Engineer: The target is a bacterial cyclic-phosphate processing Receiver domain-containing protein: MKVFLDDTRATPEGWERVYRVSEAIELLRTGAVELISLDYHLGDAEQGTGLDVLLWIEQAVRDSDFCPPVIRVHSDHRRGRAQMLEKLDVIQHSVHKSRNQ

The starting design is a 94-residue minibinder: MTEKELVDEVSDIMTNVLVLEVFSNYSVEEGSLIIKELIKLLESDDEDKKFLKKMGNLLKKYMKESEILKVVKENFSDEEEKVVKEFLKVVFSN

Predicted starting complex, target first:
């Protein structure tokens, strides 16, 4: 399953569209997500950002045997993209550490 | 599609290409350094033309044109591949 978290852009063909952080996390919990692409801004600031999905993934990898999907980022906000990449780097270290234990 | 939307699309694709290359082919320590270069570029206040030039130079530093095209063909849509091919003509032309 390919998941597209975005509130405005057209959904790519063959992708499952979600609008909210909670919906993305719900799908990730199933273990069926192979690829996810995260927007940073999701409209209402109180709904959080794509970074919140990455924070959940980091915690899941740290606390369990969760295997994250391939993670892409997409954003019209350069600093939001940068924040998400910082978290991707942390997740990559956590995945590597988990495999060595 | 506006010029800004095109810049954002190219930037997204090239970001994801470089991240995929780094996570696939580098140690976590070496990859982290490359990711930090990308983050620094994204945090700059460069205007779009200068930003895209720096993005292209960063990709060129770590990937051959053929490697970028292979990653794009295997992992992105035909429409995204078309956008990338136009961008790479600029990045790899002399």
């Amino acid at each position: 399953m390919k998941v597209f978290l975005d509130d405005t852009r057209a959904t790519p063909e063959g992708w499952e569209r979600v609008y909210r952080v909670s919906e993305a996390i719900e799908l990730l919990r199933t273990g069926a997500v192979e690829l996810i692409s995260l927007d940073y801004h999701l409209g209402d600031a109180e709904q959080g950002t794509g970074l919140d999905v990455l924070l959940w993934i980091e915690q899941a990898v740290r606390d369990s045997d969760f295997c994250p999907p391939v993670i892409r980022v997409h954003s019209d906000h350069r600093r939001g993209r940068a924040q998400m990449l910082e978290k991707l780097d942390v997740i990559q270290h956590s995945v590597h550490k988990s495999r060595n234990q | 599609m506006t010029e800004k939307e095109l810049v954002d699309e190219v930037s997204d694709i090239m970001t994801n290409v470089l991240v995929l290359e780094v996570f696939s082919n580098y140690s976590v320590e070496e990859g982290s350094l490359i990711i930090k270069e990308l983050i620094k570029l994204l945090e700059s206040d460069d205007e779009d033309k200068k930003f895209l030039k720096k993005m292209g130079n960063l990709l060129k530093k770590y990937m051959k044109e053929s490697e970028i095209l292979k990653v794009v063909k295997e992992n992105f849509s035909d429409e995204e591949e078309k956008v990338v091919k136009e961008f790479l003509k600029v990045v790899f032309s002399n």

How does it sit?

Analyst: Its first two helices lie against the target helix running from R78 to H96. Binder helix 1 also follows the target's strand and loop from R72 to D76, while binder D48 and F51 meet target R78. All structures and binding changes here are computed predictions, not observations.

Engineer: Call the best design so far the template. How does S11A look for binding?

Analyst: Unremarkable, with predicted binding about the same. In helix 1, serine hydrogen-bonds to target R81, whereas alanine only grazes it. That bond seems dispensable, but the template keeps S11.

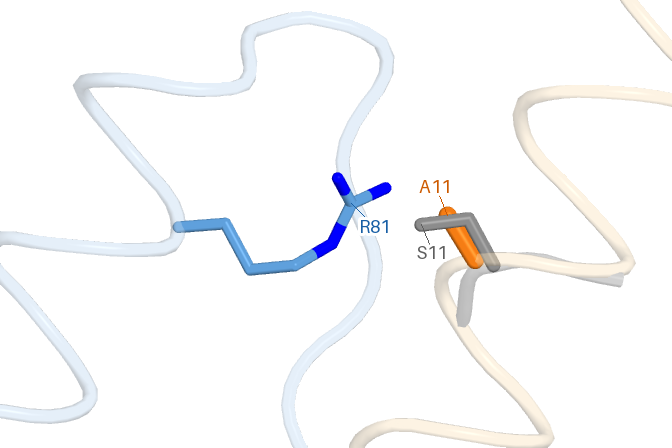
S11A beside target R81, with the old side chain gray, the new one orange and target residues blue. These views use one predicted model apiece and draw its polar contacts as dashes; a bond that most other predictions lack is treated as absent in the text.

Engineer: Does E43K make this a better binder?

Analyst: No, it's predicted to be no different. Lysine in helix 2 turns a like-charge pairing with target E86 into a salt bridge, touches target A82 and bonds to target R79's backbone. These contacts don't explain the lack of gain, and E43 stays.

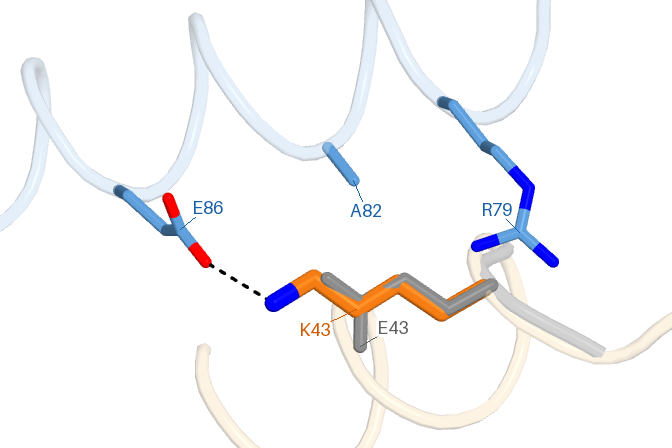
E43K with target R79, A82 and E86.

Engineer: If the binder carried N16D, V28S and I35V, would binding get stronger?

Analyst: No, it is predicted to weaken sharply. In the template, N16 bonds to target V73's backbone, V28 rests on target H93 and H96, and I35 covers target L85. The variant cannot be placed reliably. Reduced hydrophobic packing may contribute, but no single replacement can be blamed.

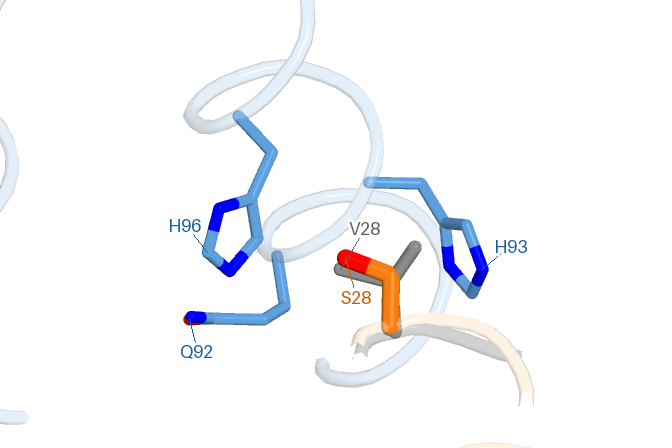
V28S with target Q92, H93 and H96.

Engineer: Does the L42F variant show enhanced affinity over the template?

Analyst: No, predicted affinity is comparable, so leucine stays. This helix 2 position lies against target R78, R81 and A82. Phenylalanine also reaches target L85, while binder S11 loses its bond to target R81. A ring apparently fits without helping.

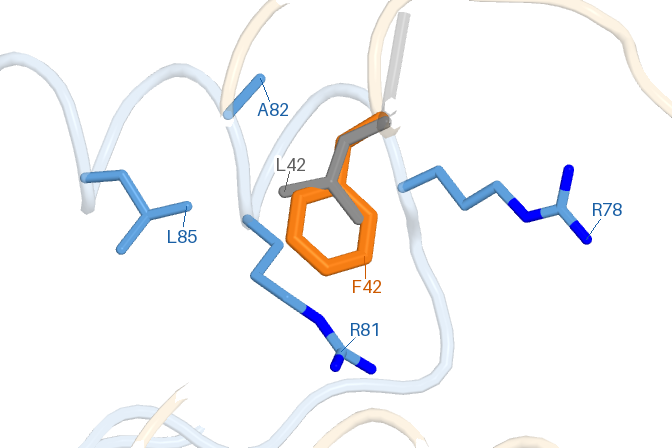
L42F with target R78, R81, A82 and L85.

Engineer: Should F23S be considered a downgrade?

Analyst: Yes, a predicted downgrade. F23 in helix 1 lies against target L88 and Q92, whereas serine makes no lasting contact. Losing that nonpolar cover probably outweighs a new bond from binder K4 to target D76's backbone.

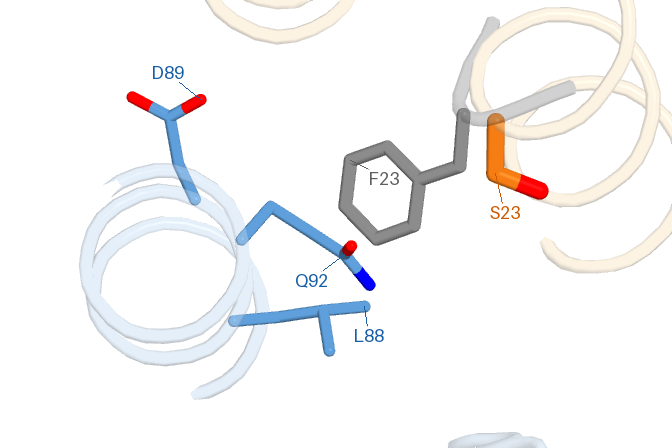
F23S with target L88, D89 and Q92.

Engineer: Do D8Y and F23Y leave binding intact?

Analyst: No, they impair predicted binding. Y8 in helix 1 removes a like charge beside target D76 and bonds to its backbone, while Y23 still meets target L88 and Q92. The contacts don't account for the loss, and either tyrosine could be responsible.

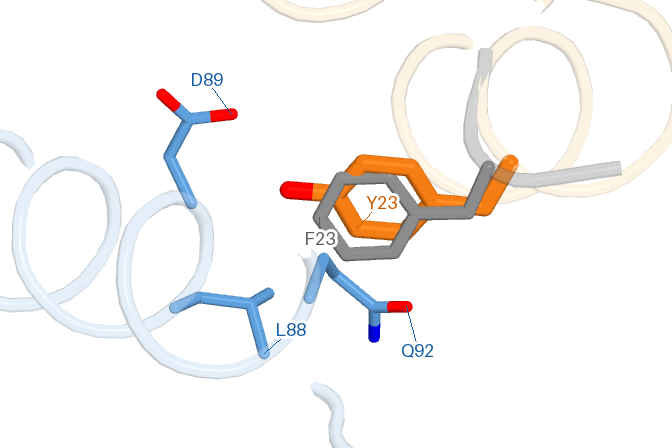
F23Y with target L88, D89 and Q92.

Engineer: How does a trial of V7R, S11F and L42F look?

Analyst: Poor; computed binding deteriorates. Binder position 7 stays off the target, both new rings lean on target R81, and binder D12 loses its salt bridge to that arginine. Since L42F alone is tolerated, crowding from the additional ring is plausible, though unproven.

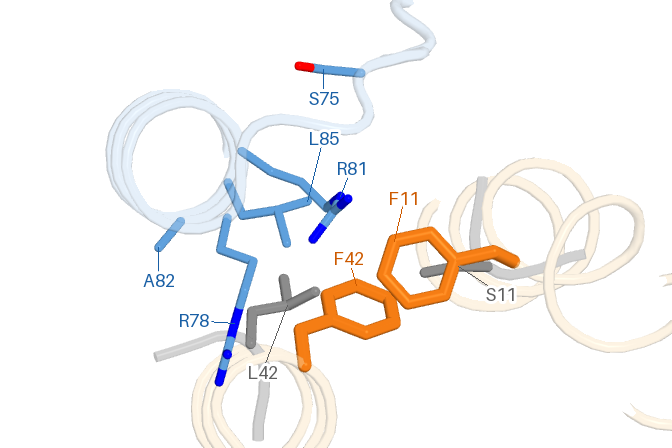
L42F and S11F with target S75, R78, R81, A82 and L85.

Engineer: Do L42Y, D48Q and F51E make a better binder?

Analyst: No, a far worse one in the prediction, with no dependable placement. All three original residues touch target R78, with D48 in helix 3 forming a salt bridge. Dismantling that arginine's surroundings may be the cause, but the replacements aren't separated.

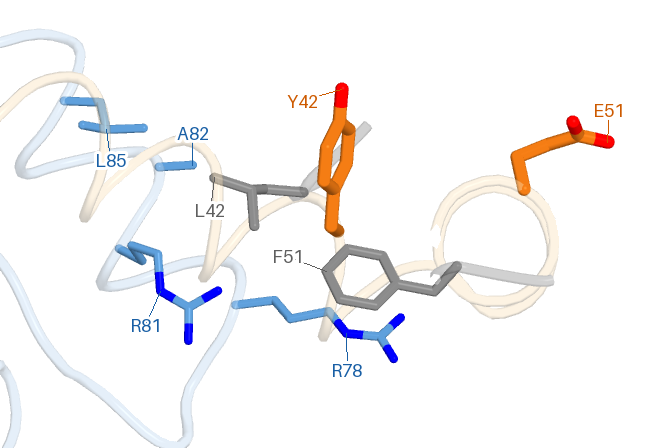
L42Y and F51E laid onto the earlier design's pose, with target R78, R81, A82 and L85.

Engineer: Would I39F strengthen binding?

Analyst: No, modelled binding weakens greatly. I39 in helix 2 sits against target L85 and E86, and with phenylalanine the binder finds no convincing fit. The likely reading is that this spot cannot accommodate a bulky ring.

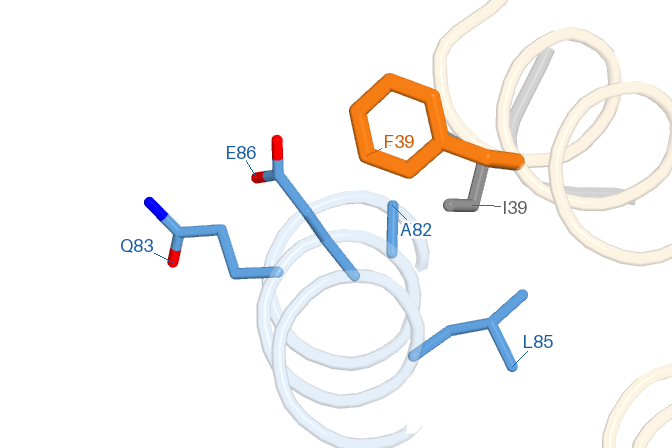
I39F with target A82, Q83, L85 and E86.

Engineer: Does the variant with D12T, I35N and I39Y show enhanced affinity?

Analyst: No, predicted affinity is greatly diminished. T12 reduces the salt bridge with target R81 to a hydrogen bond, N35 leaves target L85 to bond with target D89, and Y39 sets a ring against target L85 and E86. The new hydrogen bonds apparently cannot replace the original charge and fit.

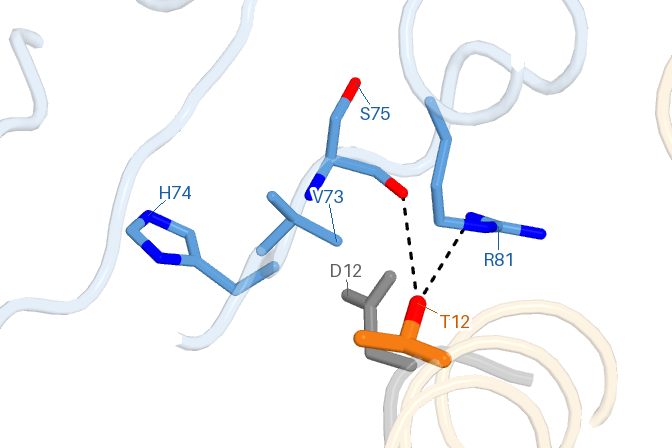
D12T with target V73, H74, S75 and R81.

Engineer: Is D8N with V28I a downgrade from the template?

Analyst: No, a predicted upgrade, and it becomes the template. N8 exchanges a like-charge pairing with target D76 for a hydrogen bond. The larger I28 keeps target H93 and H96 and adds target Q92. Less repulsion, fuller packing or both could explain the gain.

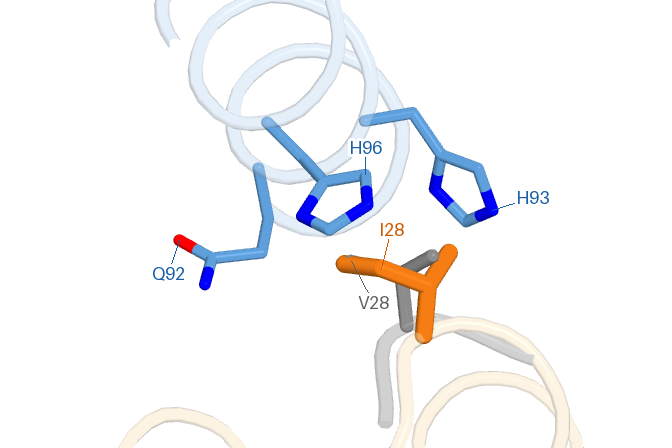
V28I with target Q92, H93 and H96.

Engineer: Do S32R and D45T leave binding intact?

Analyst: No, predicted binding suffers. In helix 2, R32 turns serine's hydrogen bond with target D89 into a salt bridge and touches target H93. In the following loop, T45 gives up aspartate's salt bridge with target R79. That loss or arginine's bulk may outweigh the new pairing.

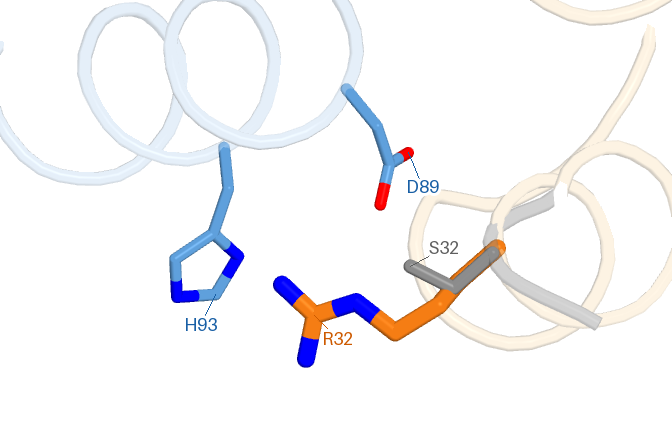
S32R with target D89 and H93.

Engineer: How does E9Q look for binding?

Analyst: Unremarkable, with computed binding unchanged, so the template stands. Neither side chain at this helix 1 position holds on to the target. Binder D12 loses a salt bridge with target R9, at no evident cost.

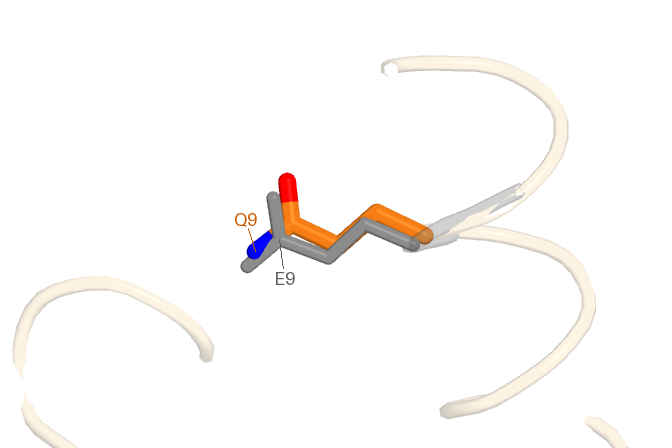
E9Q, with no target residue near enough to draw.

Engineer: Does L42Q make this a better binder?

Analyst: Yes, it is predicted to, and Q42 joins the template. Glutamine keeps leucine's contacts with target R78, R81 and A82, reaches target L85 and hydrogen-bonds to R81, while binder S11 loses its own bond there. Phenylalanine also reaches L85 without benefit, so the polar tip probably makes the difference.

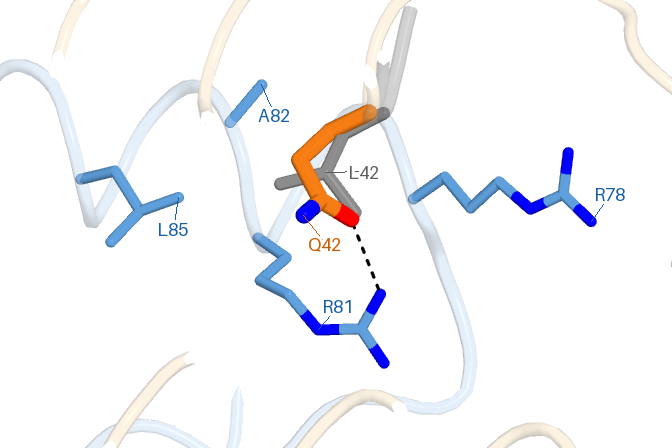
L42Q with target R78, R81, A82 and L85.

Engineer: If the binder carried E47S, would binding get stronger?

Analyst: No, it is expected to stay about the same. Either residue in this binder loop only brushes target R78, so the charge seems to matter little. E47 remains.

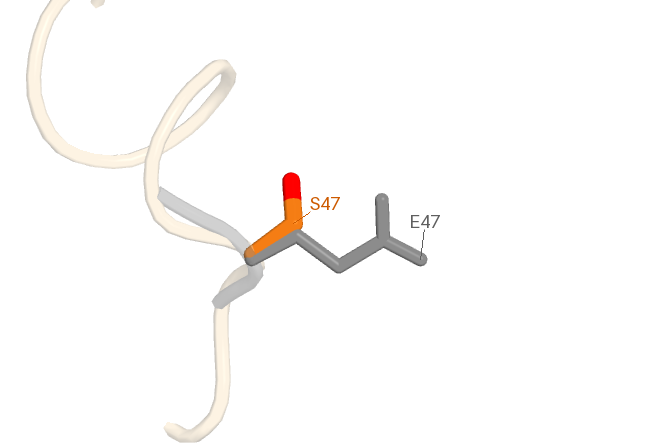
E47S, with no target residue near enough to draw.

Engineer: Does combining E9Q, V72L and E79I enhance affinity?

Analyst: Yes, predicted affinity is enhanced, and all three enter the template. None of the original residues has a lasting target contact. Now Q9 grazes target R9, loop residue I79 grazes target R72, and L72 in helix 4 stays clear. The gain may be indirect: binder D78 now meets target W15 and forms a salt bridge with target R72, while binder S44 gains a backbone hydrogen bond with target R78. E9Q alone is neutral, but individual contributions here are unresolved.

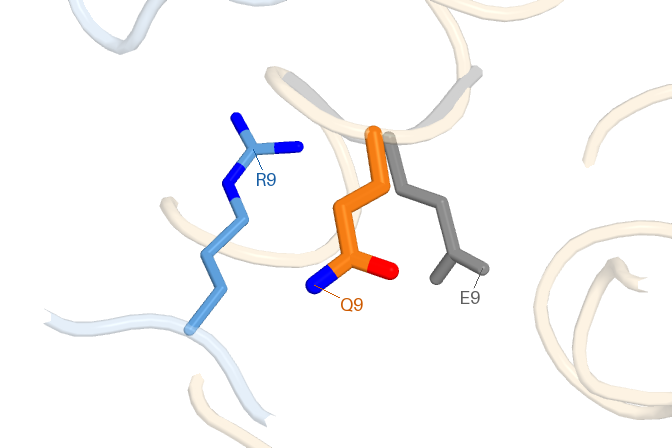
E9Q with target R9.

Engineer: Should N16H count as a downgrade?

Analyst: Yes, a computed downgrade. Like asparagine, histidine in helix 1 touches target R72 and bonds to target V73's backbone. However, binder D78 loses target W15 and R72, suggesting that the ring disturbs the neighboring patch.

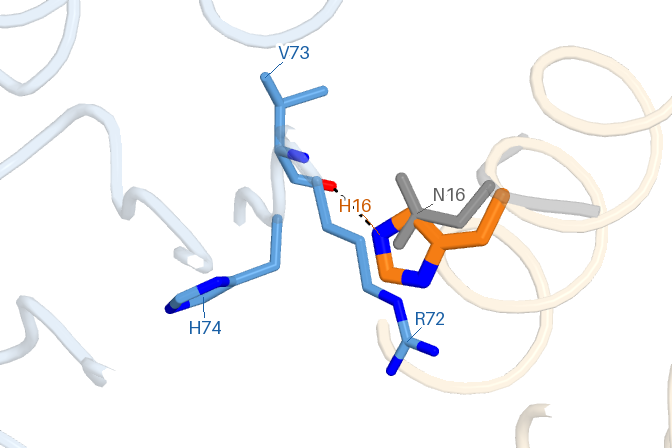
N16H with target R72, V73 and H74.

Engineer: Do I28V and K50I leave binding intact?

Analyst: Yes, essentially untouched in the prediction, and the template stands. V28 loses target Q92 but keeps both target histidines, while binder position 50 in helix 3 stays off the interface. This hints that D8N matters more than V28I in their joint gain, without isolating it.

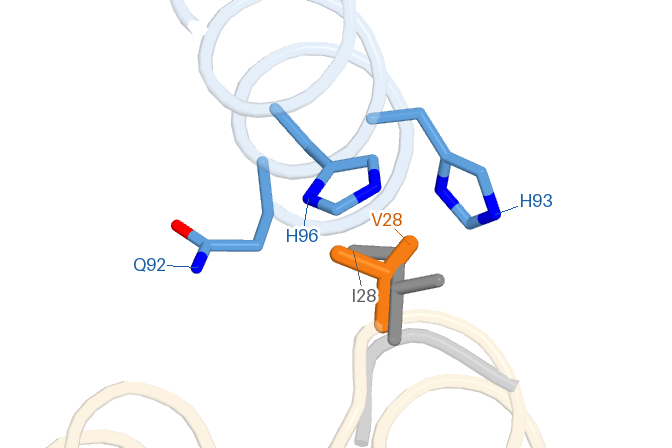
I28V with target Q92, H93 and H96.

Engineer: Which design comes out best overall?

Analyst: The one carrying D8N, E9Q, V28I, L42Q, V72L and E79I, predicted to bind far better than the start, with a confidently modelled interface: MTEKELVNQVSDIMTNVLVLEVFSNYSIEEGSLIIKELIKLQESDDEDKKFLKKMGNLLKKYMKESEILKVLKENFSDIEEKVVKEFLKVVFSN

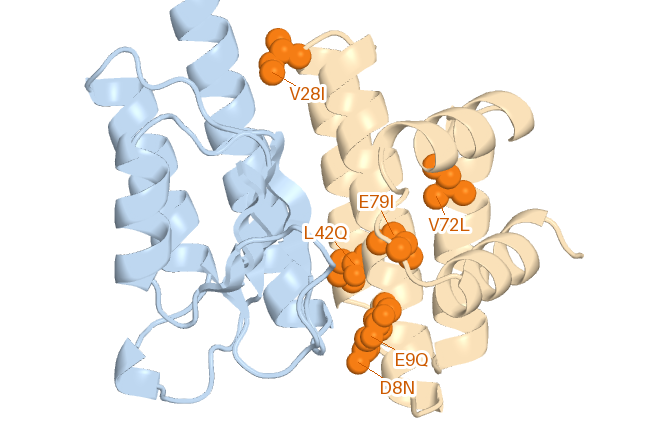
The whole final complex, with the target pale blue, the binder pale orange and side chains differing from the start as orange spheres.

Engineer: What does this target want from a binder?

Analyst: The predictions favor close packing along the target helix: binder T15, L38 and I39 on target L85, binder F23 on target L88 and Q92, and isoleucine or valine at binder position 28 against the target histidines.

Around that, they favor acids and amides facing the target's arginines: binder D12 and Q42 at R81, binder D48 at R78 with F51 alongside, and binder N16 and D78 at R72. Neutral N8 appears to suit target D76.

They disfavor phenylalanine at binder position 39, serine at 23 and histidine at 16. Less certainly, because those replacements come in groups, they discourage shrinking I35 or stripping away D12, D48 and F51. An extra salt bridge does not by itself guarantee stronger predicted binding.